The target is the lysozyme inhibitor from Pseudomonas chlororaphis.

Target sequence: MRKHSSVLLAGLALSLMASAASAEQYLPDVVSKAPYKTAYAQMLAFPSWVSKAEGTATPVEKVSAGGSHFTVGHMCKPHDCADNQLIVVFSADGKQSWGLLATRSADAKVFNKQILGNPDAVVAALLSKSFAEQNPEK

Starting minibinder sequence: MLTKIELKSAKGDSFTIKMNEDGEPNIYWNLKVTEKQREKILKIMEKFGGFPKEYVKAVELALEIIKVLD

Predicted starting complex, target first:
Amino acid sequence: MRKHSSVLLAGLALSLMASAASAEQYLPDVVSKAPYKTAYAQMLAFPSWVSKAEGTATPVEKVSAGGSHFTVGHMCKPHDCADNQLIVVFSADGKQSWGLLATRSADAKVFNKQILGNPDAVVAALLSKSFAEQNPEK
Amino acid sequence: MLTKIELKSAKGDSFTIKMNEDGEPNIYWNLKVTEKQREKILKIMEKFGGFPKEYVKAVELALEIIKVLD
Repeated sequence: MRKHSSVLLAGLALSLMASAASAEQYLPDVVSKAPYKTAYAQMLAFPSWVSKAEGTATPVEKVSAGGSHFTVGHMCKPHDCADNQLIVVFSADGKQSWGLLATRSADAKVFNKQILGNPDAVVAALLSKSFAEQNPEK
Repeated sequence: MLTKIELKSAKGDSFTIKMNEDGEPNIYWNLKVTEKQREKILKIMEKFGGFPKEYVKAVELALEIIKVLD
């Protein structure tokens, strides 16, 4: 009886952690599925590596800000990652998304930052913080 | 036309165009579009070669997008 209960707890914990989608989810996979697909399309993201989600990505992250929960994804242009970066934030239900597209030419000192969607102050701050974490220089 | 222009569609979608430190325009926008409008806008943006590097071209892009929205 006692061993049975301990095994169930350990099994459930391992099952939940192992079956949680927190590992191995990347922005291209996330935006291939409803409702994220529709939300991502509404950002009018450009160029084609962005609109088709054909970039190099890191695992998405679940974050809390302003009393709400969000999913944050990062993607960059293959072979030109430092100068072409995208950060995307999804609402908890995945029905809204907002983005920051940061691009610069090789000789530019400053990124051109294009905000995508209609972020409020909380989401805008999250996008800005995520960009600063990806670009820790100065 | 120095540093900033604001443009609006008839239904209230807005564009703000500002110059960055490198003299390139940043376009800030808030759009709500149908699937059909989205495809037209992406085609327009492809014709422009992405986000324009000249202020006048950024204004032209915004005006082309406004035509799709209205």

Nothing here is measured in an experiment; all structures and binding effects are computational predictions.

Q: Can I order G49V without worrying about losing binding?

A: No, binding is predicted to drop, so the starting design remains the baseline. The binder's Gly49 sits in a loop and just grazes target Phe46. With valine there, the complex cannot be modelled reliably. The loop may need the small size or backbone freedom of glycine.

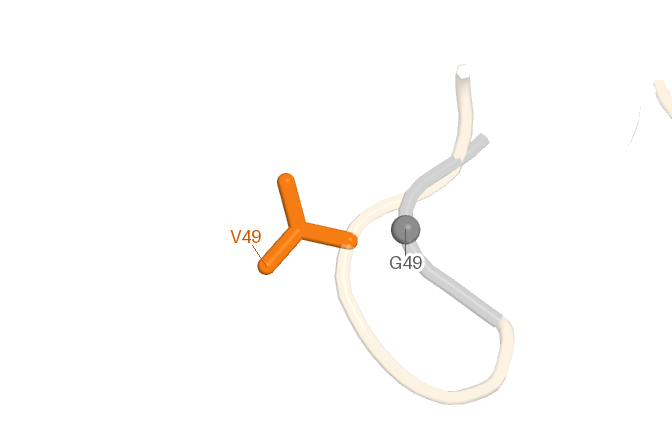
G49V laid onto the earlier design's pose, with the old residue gray and the new one orange; target residues, blue in close-ups, are too distant to appear. Throughout, dashed lines are the polar contacts of just the one model drawn; the text goes by what most predictions agree on, which may be fewer bonds.

Q: Could Y28F with L42W cost the binder some of its grip on the target?

A: No, the predicted grip stays about as before, and the baseline is unchanged. Binder Tyr28, on strand 3, rests against target Ile115, while binder Leu42, on helix 1, skims target Leu44, Ala45, Phe46 and Ser51. Phenylalanine preserves the aromatic ring, but the variant's placement is uncertain, so contacts cannot explain why the bulky tryptophan is tolerated.

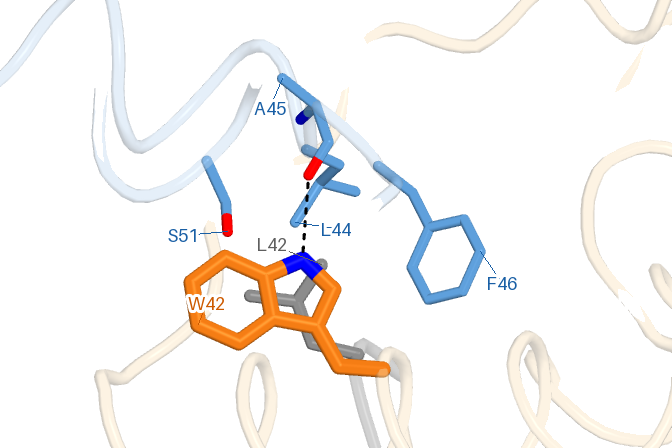
L42W beside target Leu44, Ala45, Phe46 and Ser51.

Q: Does M45K retain, exceed or fall short of the baseline's binding?

A: It falls short in the prediction and is dropped. Met45, on the binder's first helix, leans on target Phe46. The variant has no dependable bound structure, but a charged lysine is probably a poor partner for that nonpolar ring.

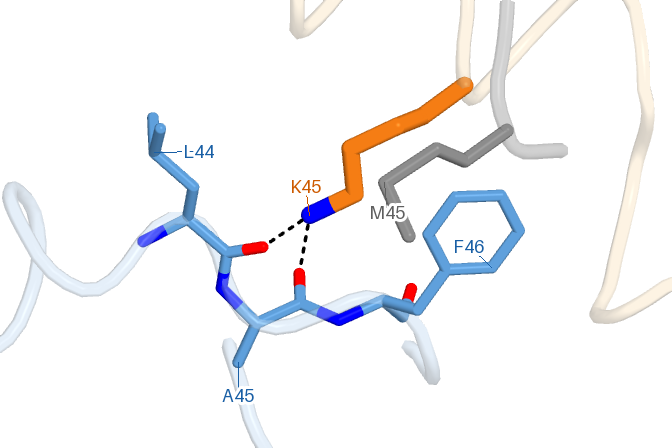
M45K beside target Leu44, Ala45 and Phe46.

Q: Claim: P25L with K53L makes a better binder than the baseline. Agree or disagree?

A: Agree, it is predicted to bind better and becomes the baseline. On binder strand 3, Pro25 has a backbone hydrogen bond to target Asn112. Leu25 instead rests against Asn112 and pairs its backbone with that of target Lys113. In a binder loop, Lys53 only brushes target Ser105, whereas Leu53 hydrogen-bonds through its backbone to Asn112.

Binder Glu24 also gains contact with target Val110 and a salt bridge to Lys113, though binder Phe51 leaves target Leu101. Removing proline may help the strands pair, but this step does not separate the mutations.

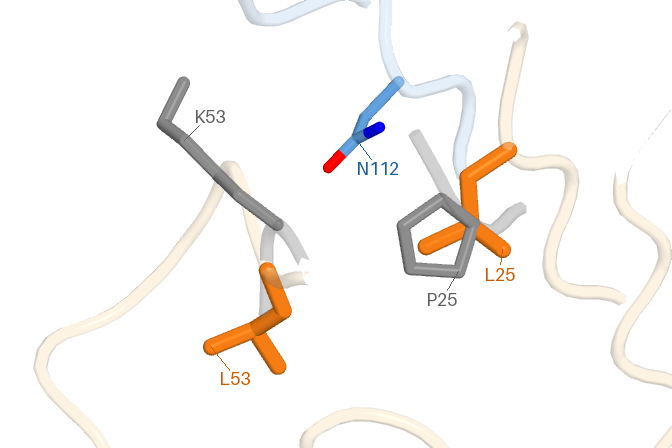
P25L and K53L near target Asn112, with the old binder laid onto the new pose.

Q: Can I order W29L and expect to keep binding?

A: No, predicted binding drops sharply, so tryptophan stays. Trp29, on binder strand 3, spans target Phe46, Gln114 and Leu116. Leucine is also hydrophobic but probably too small to cover that surface, and the variant finds no convincing position on the target.

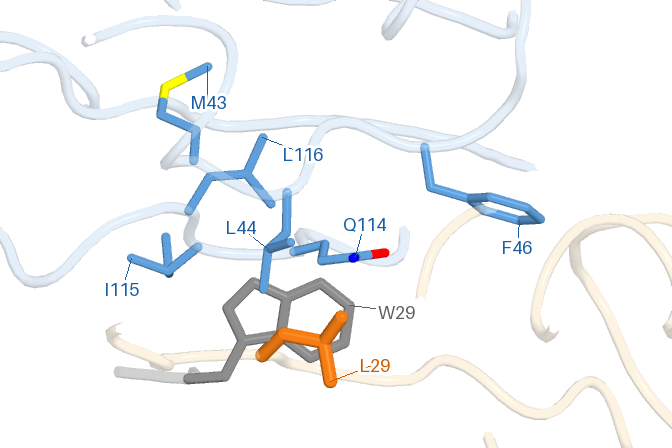
W29L among target residues including Phe46, Gln114 and Leu116.

Q: Could L25Q loosen the binder's grip?

A: No, the modelled grip tightens, and Gln25 enters the baseline. This strand residue keeps its backbone pairing with target Lys113 and trades leucine's packing against target Asn112 for a backbone hydrogen bond to it. Binder Trp29 gains contact with target Leu44 and a hydrogen bond to target Gln114.

Some packing is lost, as binder Glu24, Phe51 and Pro52 ease off target Lys113, Thr103 and Arg104, respectively. The benefit may come from a small resettling of the interface.

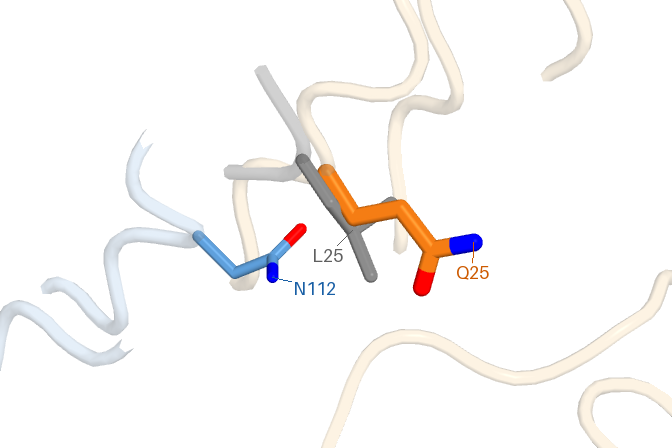
L25Q beside target Asn112.

Q: Does Q25W with P52N match, exceed or fall short of the baseline?

A: It falls far short in predicted binding and is discarded. Binder Gln25 bonds through its backbone to target Asn112 and Lys113, and the binder's loop residue Pro52 also meets Asn112. The variant cannot be placed with confidence. Tryptophan may crowd this corner, or losing proline may slacken the loop.

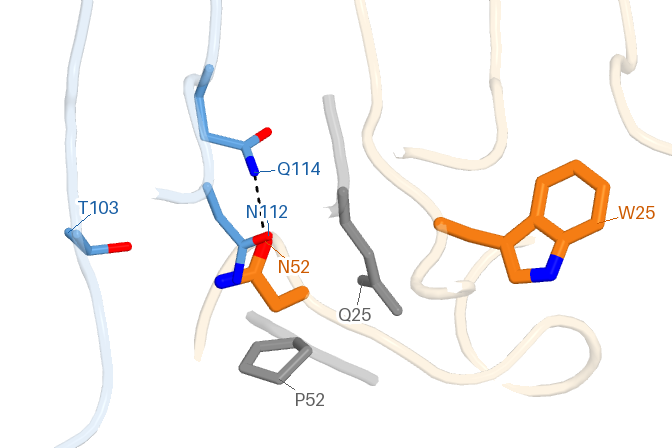
Q25W and P52N near target Thr103, Asn112 and Gln114.

Q: Claim: N30L with R38M improves on the baseline. Agree or disagree?

A: Disagree; it is computed to bind far worse and is not kept. Asn30, on binder strand 3, touches target Asn118. Arg38, on binder helix 1, lies against target Ala41 and Leu44 and hydrogen-bonds to the Ala41 backbone. No trustworthy complex emerges for the variant. Both mutations remove polar groups, and either could be responsible.

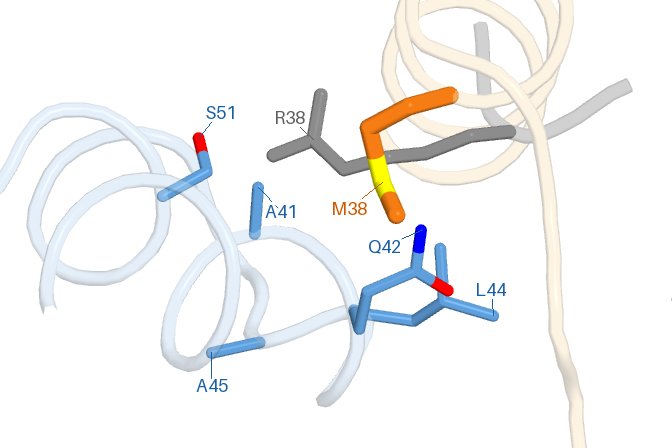
R38M near target residues including Ala41, Gln42 and Leu44.

Q: With Gln25 in place, can I order W29L without risking binding?

A: No, a large loss is predicted, and the baseline stands. Here binder Trp29 contacts target Leu44, Phe46 and Leu116, hydrogen-bonds to Gln114, and pairs its backbone with Ile115 and Gly117. Leucine yields no settled arrangement, suggesting that the broad indole ring helps hold the strand in place.

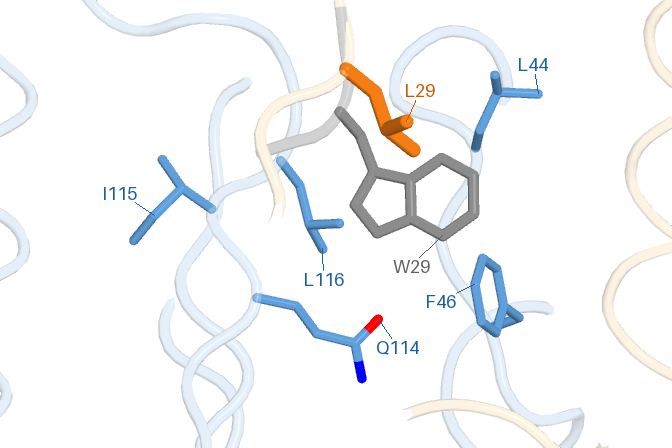
W29L among target Leu44, Phe46, Gln114, Ile115 and Leu116.

Q: Could I27L cost the binder some grip?

A: Yes, the predicted grip loosens greatly, so isoleucine stays. Ile27, on binder strand 3, pairs its backbone with target Lys113 and Ile115 and sits against Gln114. How the leucine variant would dock is unclear. Isoleucine branches right next to the backbone, a shape that favors strands and may fit this site better.

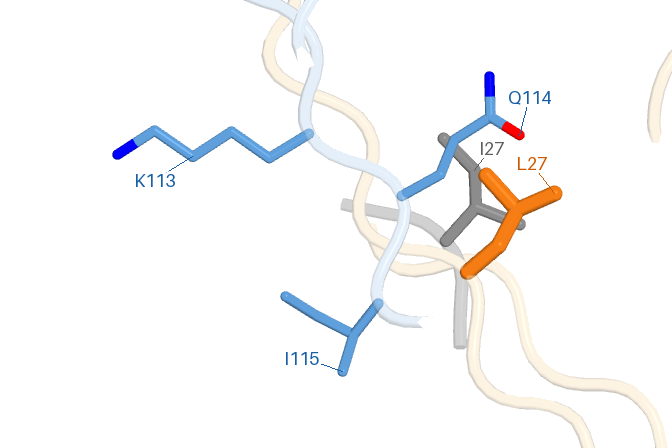
I27L beside target Lys113, Gln114 and Ile115.

Q: Does Q25L with R38K retain, exceed or fall short of the baseline's binding?

A: It is predicted to exceed it by a wide margin, and both mutations carry forward. Binder Leu25 again rests on target Asn112 in place of the hydrogen bond and still pairs with Lys113. On the binder helix, Lys38 keeps arginine's contact with target Leu44 but gives up Ala41. Packing is gained between binder Glu24, Trp29 and Val33 and target Lys113, Gln114 and Leu44, respectively, while binder Ile27 leaves Gln114 and Trp29 leaves Leu44.

Since Q25L undoes L25Q, this design differs from the earlier Leu25 baseline only by R38K. That points to lysine as the source of the gain, perhaps because it lets its neighbors settle differently.

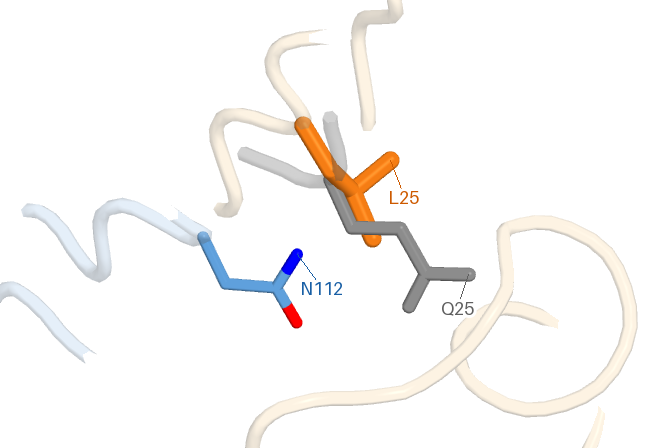
Q25L beside target Asn112.

Q: Claim: N30R with L31F binds better than the baseline. Agree or disagree?

A: Disagree; predicted binding is far worse, and neither is kept. Binder Asn30 meets target Asn118, and Leu31, in the following binder loop, nestles against target Leu44. The larger replacements may not fit, though without a reliable model of the variant neither can be singled out.

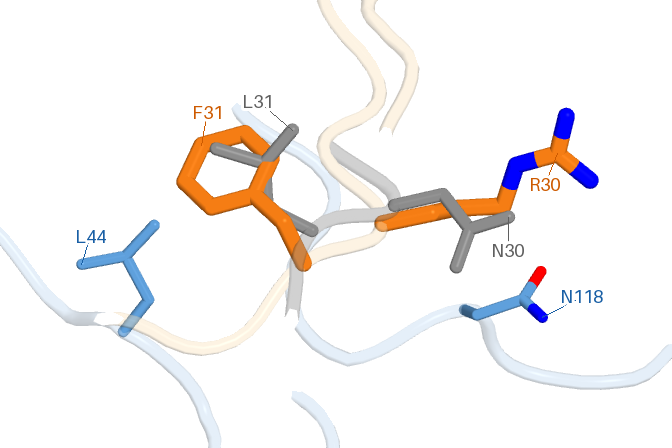
N30R and L31F near target Leu44 and Asn118.

Q: Can I order I27T without worrying about binding?

A: No, binding is expected to fall steeply, and the baseline holds. Thr27 preserves the binder strand's backbone bonds to target Lys113 and Ile115, and binder Leu25 gains one to Asn112. However, binder Trp29 loses its hydrogen bond to target Gln114, and binder Pro52 leaves target Thr103 and Arg104. Threonine branches like isoleucine but is smaller and polar, so branching alone seems insufficient.

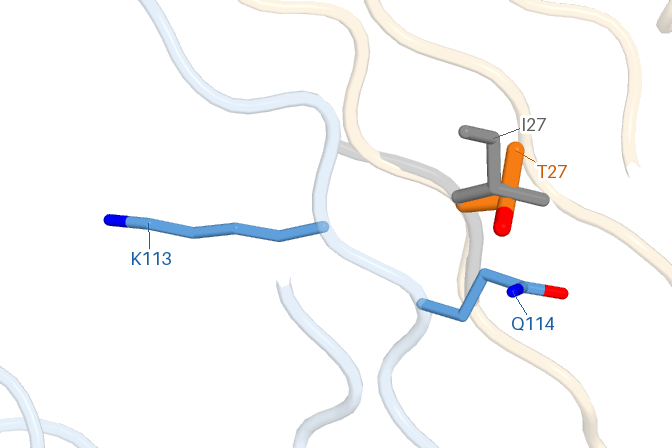
I27T beside target Lys113 and Gln114.

Q: Could N26I with W29L weaken the binder's hold?

A: Yes, the modelled hold is much weaker, and the pair is dropped. On binder strand 3, Asn26 grazes target Lys113, and Ile26 adds only a faint touch on Ile115. Leu29 keeps tryptophan's contacts with target Phe46, Leu116 and the Ile115 backbone, but loses both packing and hydrogen bonding with Gln114.

Binder Ile27 picks up Gln114, and binder Phe51 shifts from target Asn112 to Thr103. Given its earlier results alone, W29L is the likelier cause.

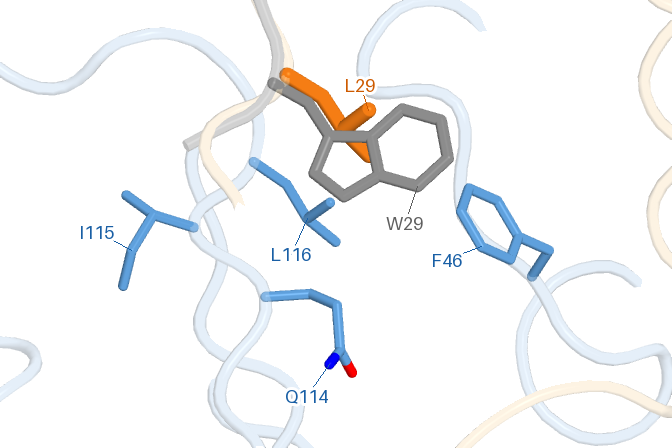
W29L among target Phe46, Gln114, Ile115 and Leu116.

Q: Does E24S match, exceed or fall short of the baseline?

A: Its computed binding falls far short, so glutamate stays. Glu24, on binder strand 3, touches target Val110 and forms a salt bridge with Lys113. The short, neutral serine keeps only Val110. Binder Asp22 gains contact with Val110 and binder Leu25 a backbone bond to target Asn112, but these apparently cannot replace the charge pair.

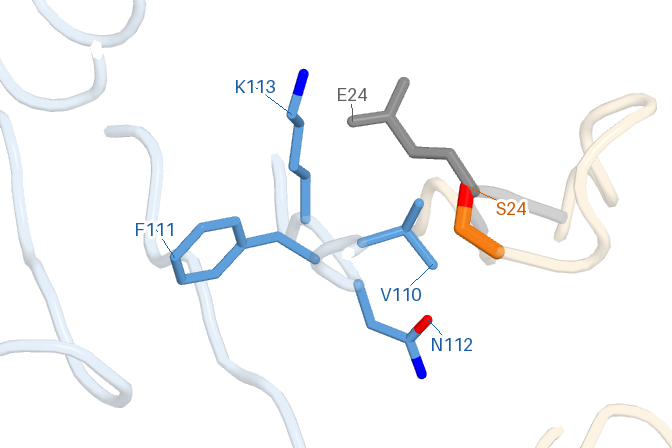
E24S beside target Val110, Phe111, Asn112 and Lys113.

Q: Claim: D22I with P52N is a better binder than the baseline. Agree or disagree?

A: Disagree; it is predicted to be far worse and is set aside. Both mutations lie in binder loops. Ile22 sits against target Val110, which Asp22 only brushes. Pro52 touches target Thr103, Arg104, Ser105 and Asn112, whereas Asn52 keeps just Thr103 and Arg104.

Binder Phe51 swaps its packing against Asn112 for a backbone hydrogen bond, and binder Ile27 gains target Gln114. Losing the rigid proline ring is a plausible cause, but no step isolates it.

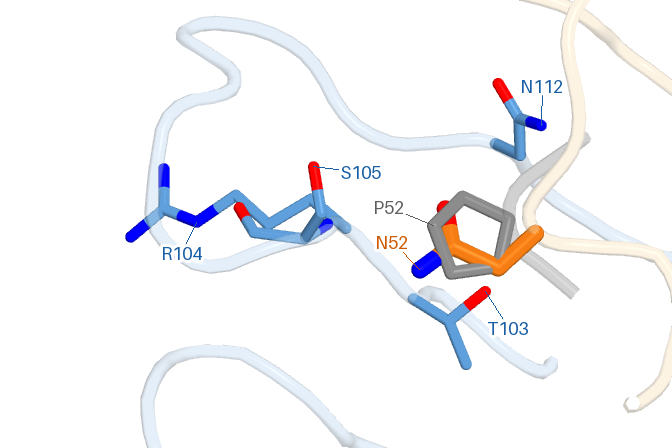
P52N beside target Thr103, Arg104, Ser105 and Asn112.

Q: With Leu25 and Lys38 in place, can I safely order W29L alone?

A: No, predicted binding again drops heavily, and tryptophan remains. Binder Trp29 covers target Phe46, Gln114 and Leu116 and hydrogen-bonds to Gln114 and the Ile115 backbone. The variant has no well-defined binding mode, probably because leucine lacks the ring's reach and its hydrogen-bond donor.

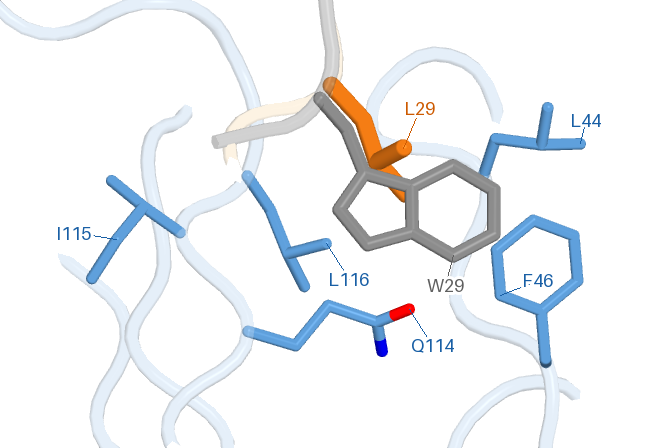
W29L near target Leu44, Phe46, Gln114, Ile115 and Leu116.

Q: Could E24S together with I27T cost the binder some grip?

A: Yes, the predicted grip is far looser, and neither is adopted. Binder Ser24 loses the salt bridge to target Lys113, while binder Thr27 keeps the strand pairing. As with I27T alone, binder Trp29 loses its hydrogen bond to target Gln114, and binder Pro52 leaves target Thr103 and Arg104. New contacts from binder Asp22 and Leu25 to target Val110 and Asn112 do not appear to compensate.

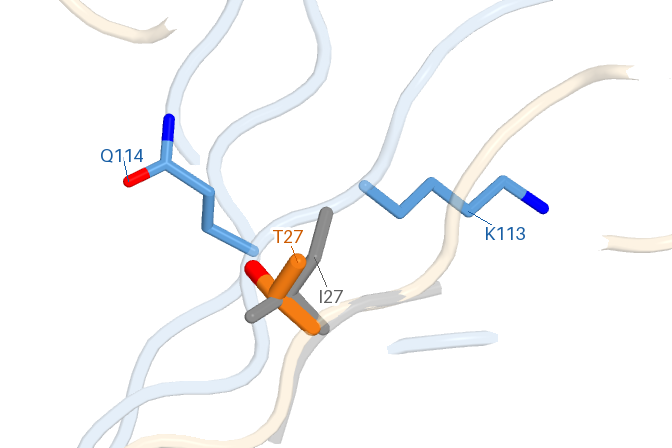
I27T near target Lys113 and Gln114.

Q: On this baseline, does G49V retain, exceed or fall short of existing binding?

A: It is predicted to fall far short, so glycine stays. Binder Gly49 now has no consistent contact with the target, and the variant cannot be placed reliably. Contacts do not explain the loss, which may come from strain in the binder's own loop.

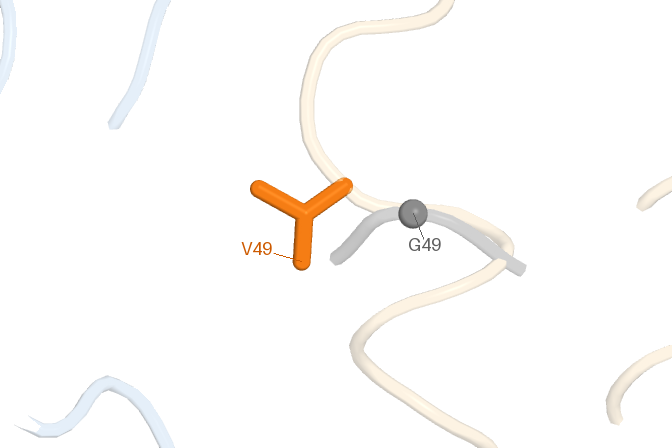
G49V laid onto the earlier design's pose, with no target residue close enough to draw.

Q: Which design comes out best overall?

A: The one carrying P25L, R38K and K53L. It is predicted to bind far better than the start, and its interface is modelled with confidence.

Final sequence: MLTKIELKSAKGDSFTIKMNEDGELNIYWNLKVTEKQKEKILKIMEKFGGFPLEYVKAVELALEIIKVLD

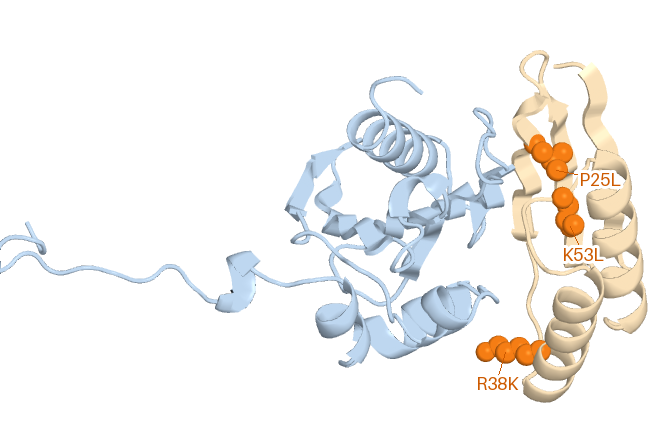
The whole final complex, with the target pale blue, the binder pale orange and the side chains that differ from the start as orange spheres.

Q: What does this target want from a binder?

A: The predictions favor a binder strand that pairs its backbone with target Lys113 and Ile115. Along that strand, they favor an acidic Glu24 for the salt bridge to Lys113, a branched, nonpolar Ile27, and a broad Trp29 reaching target Phe46, Gln114 and Leu116. Binder position 25 accepts leucine or glutamine, with glutamine ahead in the only direct comparison.

Beside the strand, the favored design covers target Leu44 with binder Leu31, Val33 and Lys38, where lysine appears preferable to arginine. It covers target Phe46 with the binder's nonpolar Ile41, Leu42 and Met45. Binder Phe51, Pro52 and Leu53 gather around target Asn112.

In the binder, the predictions argue against leucine at 29, leucine or threonine at 27, serine at 24, lysine at 45 and valine at 49. They also disfavor the tested pairs that replace Asn30 or Pro52, although the partner mutations may account for those losses.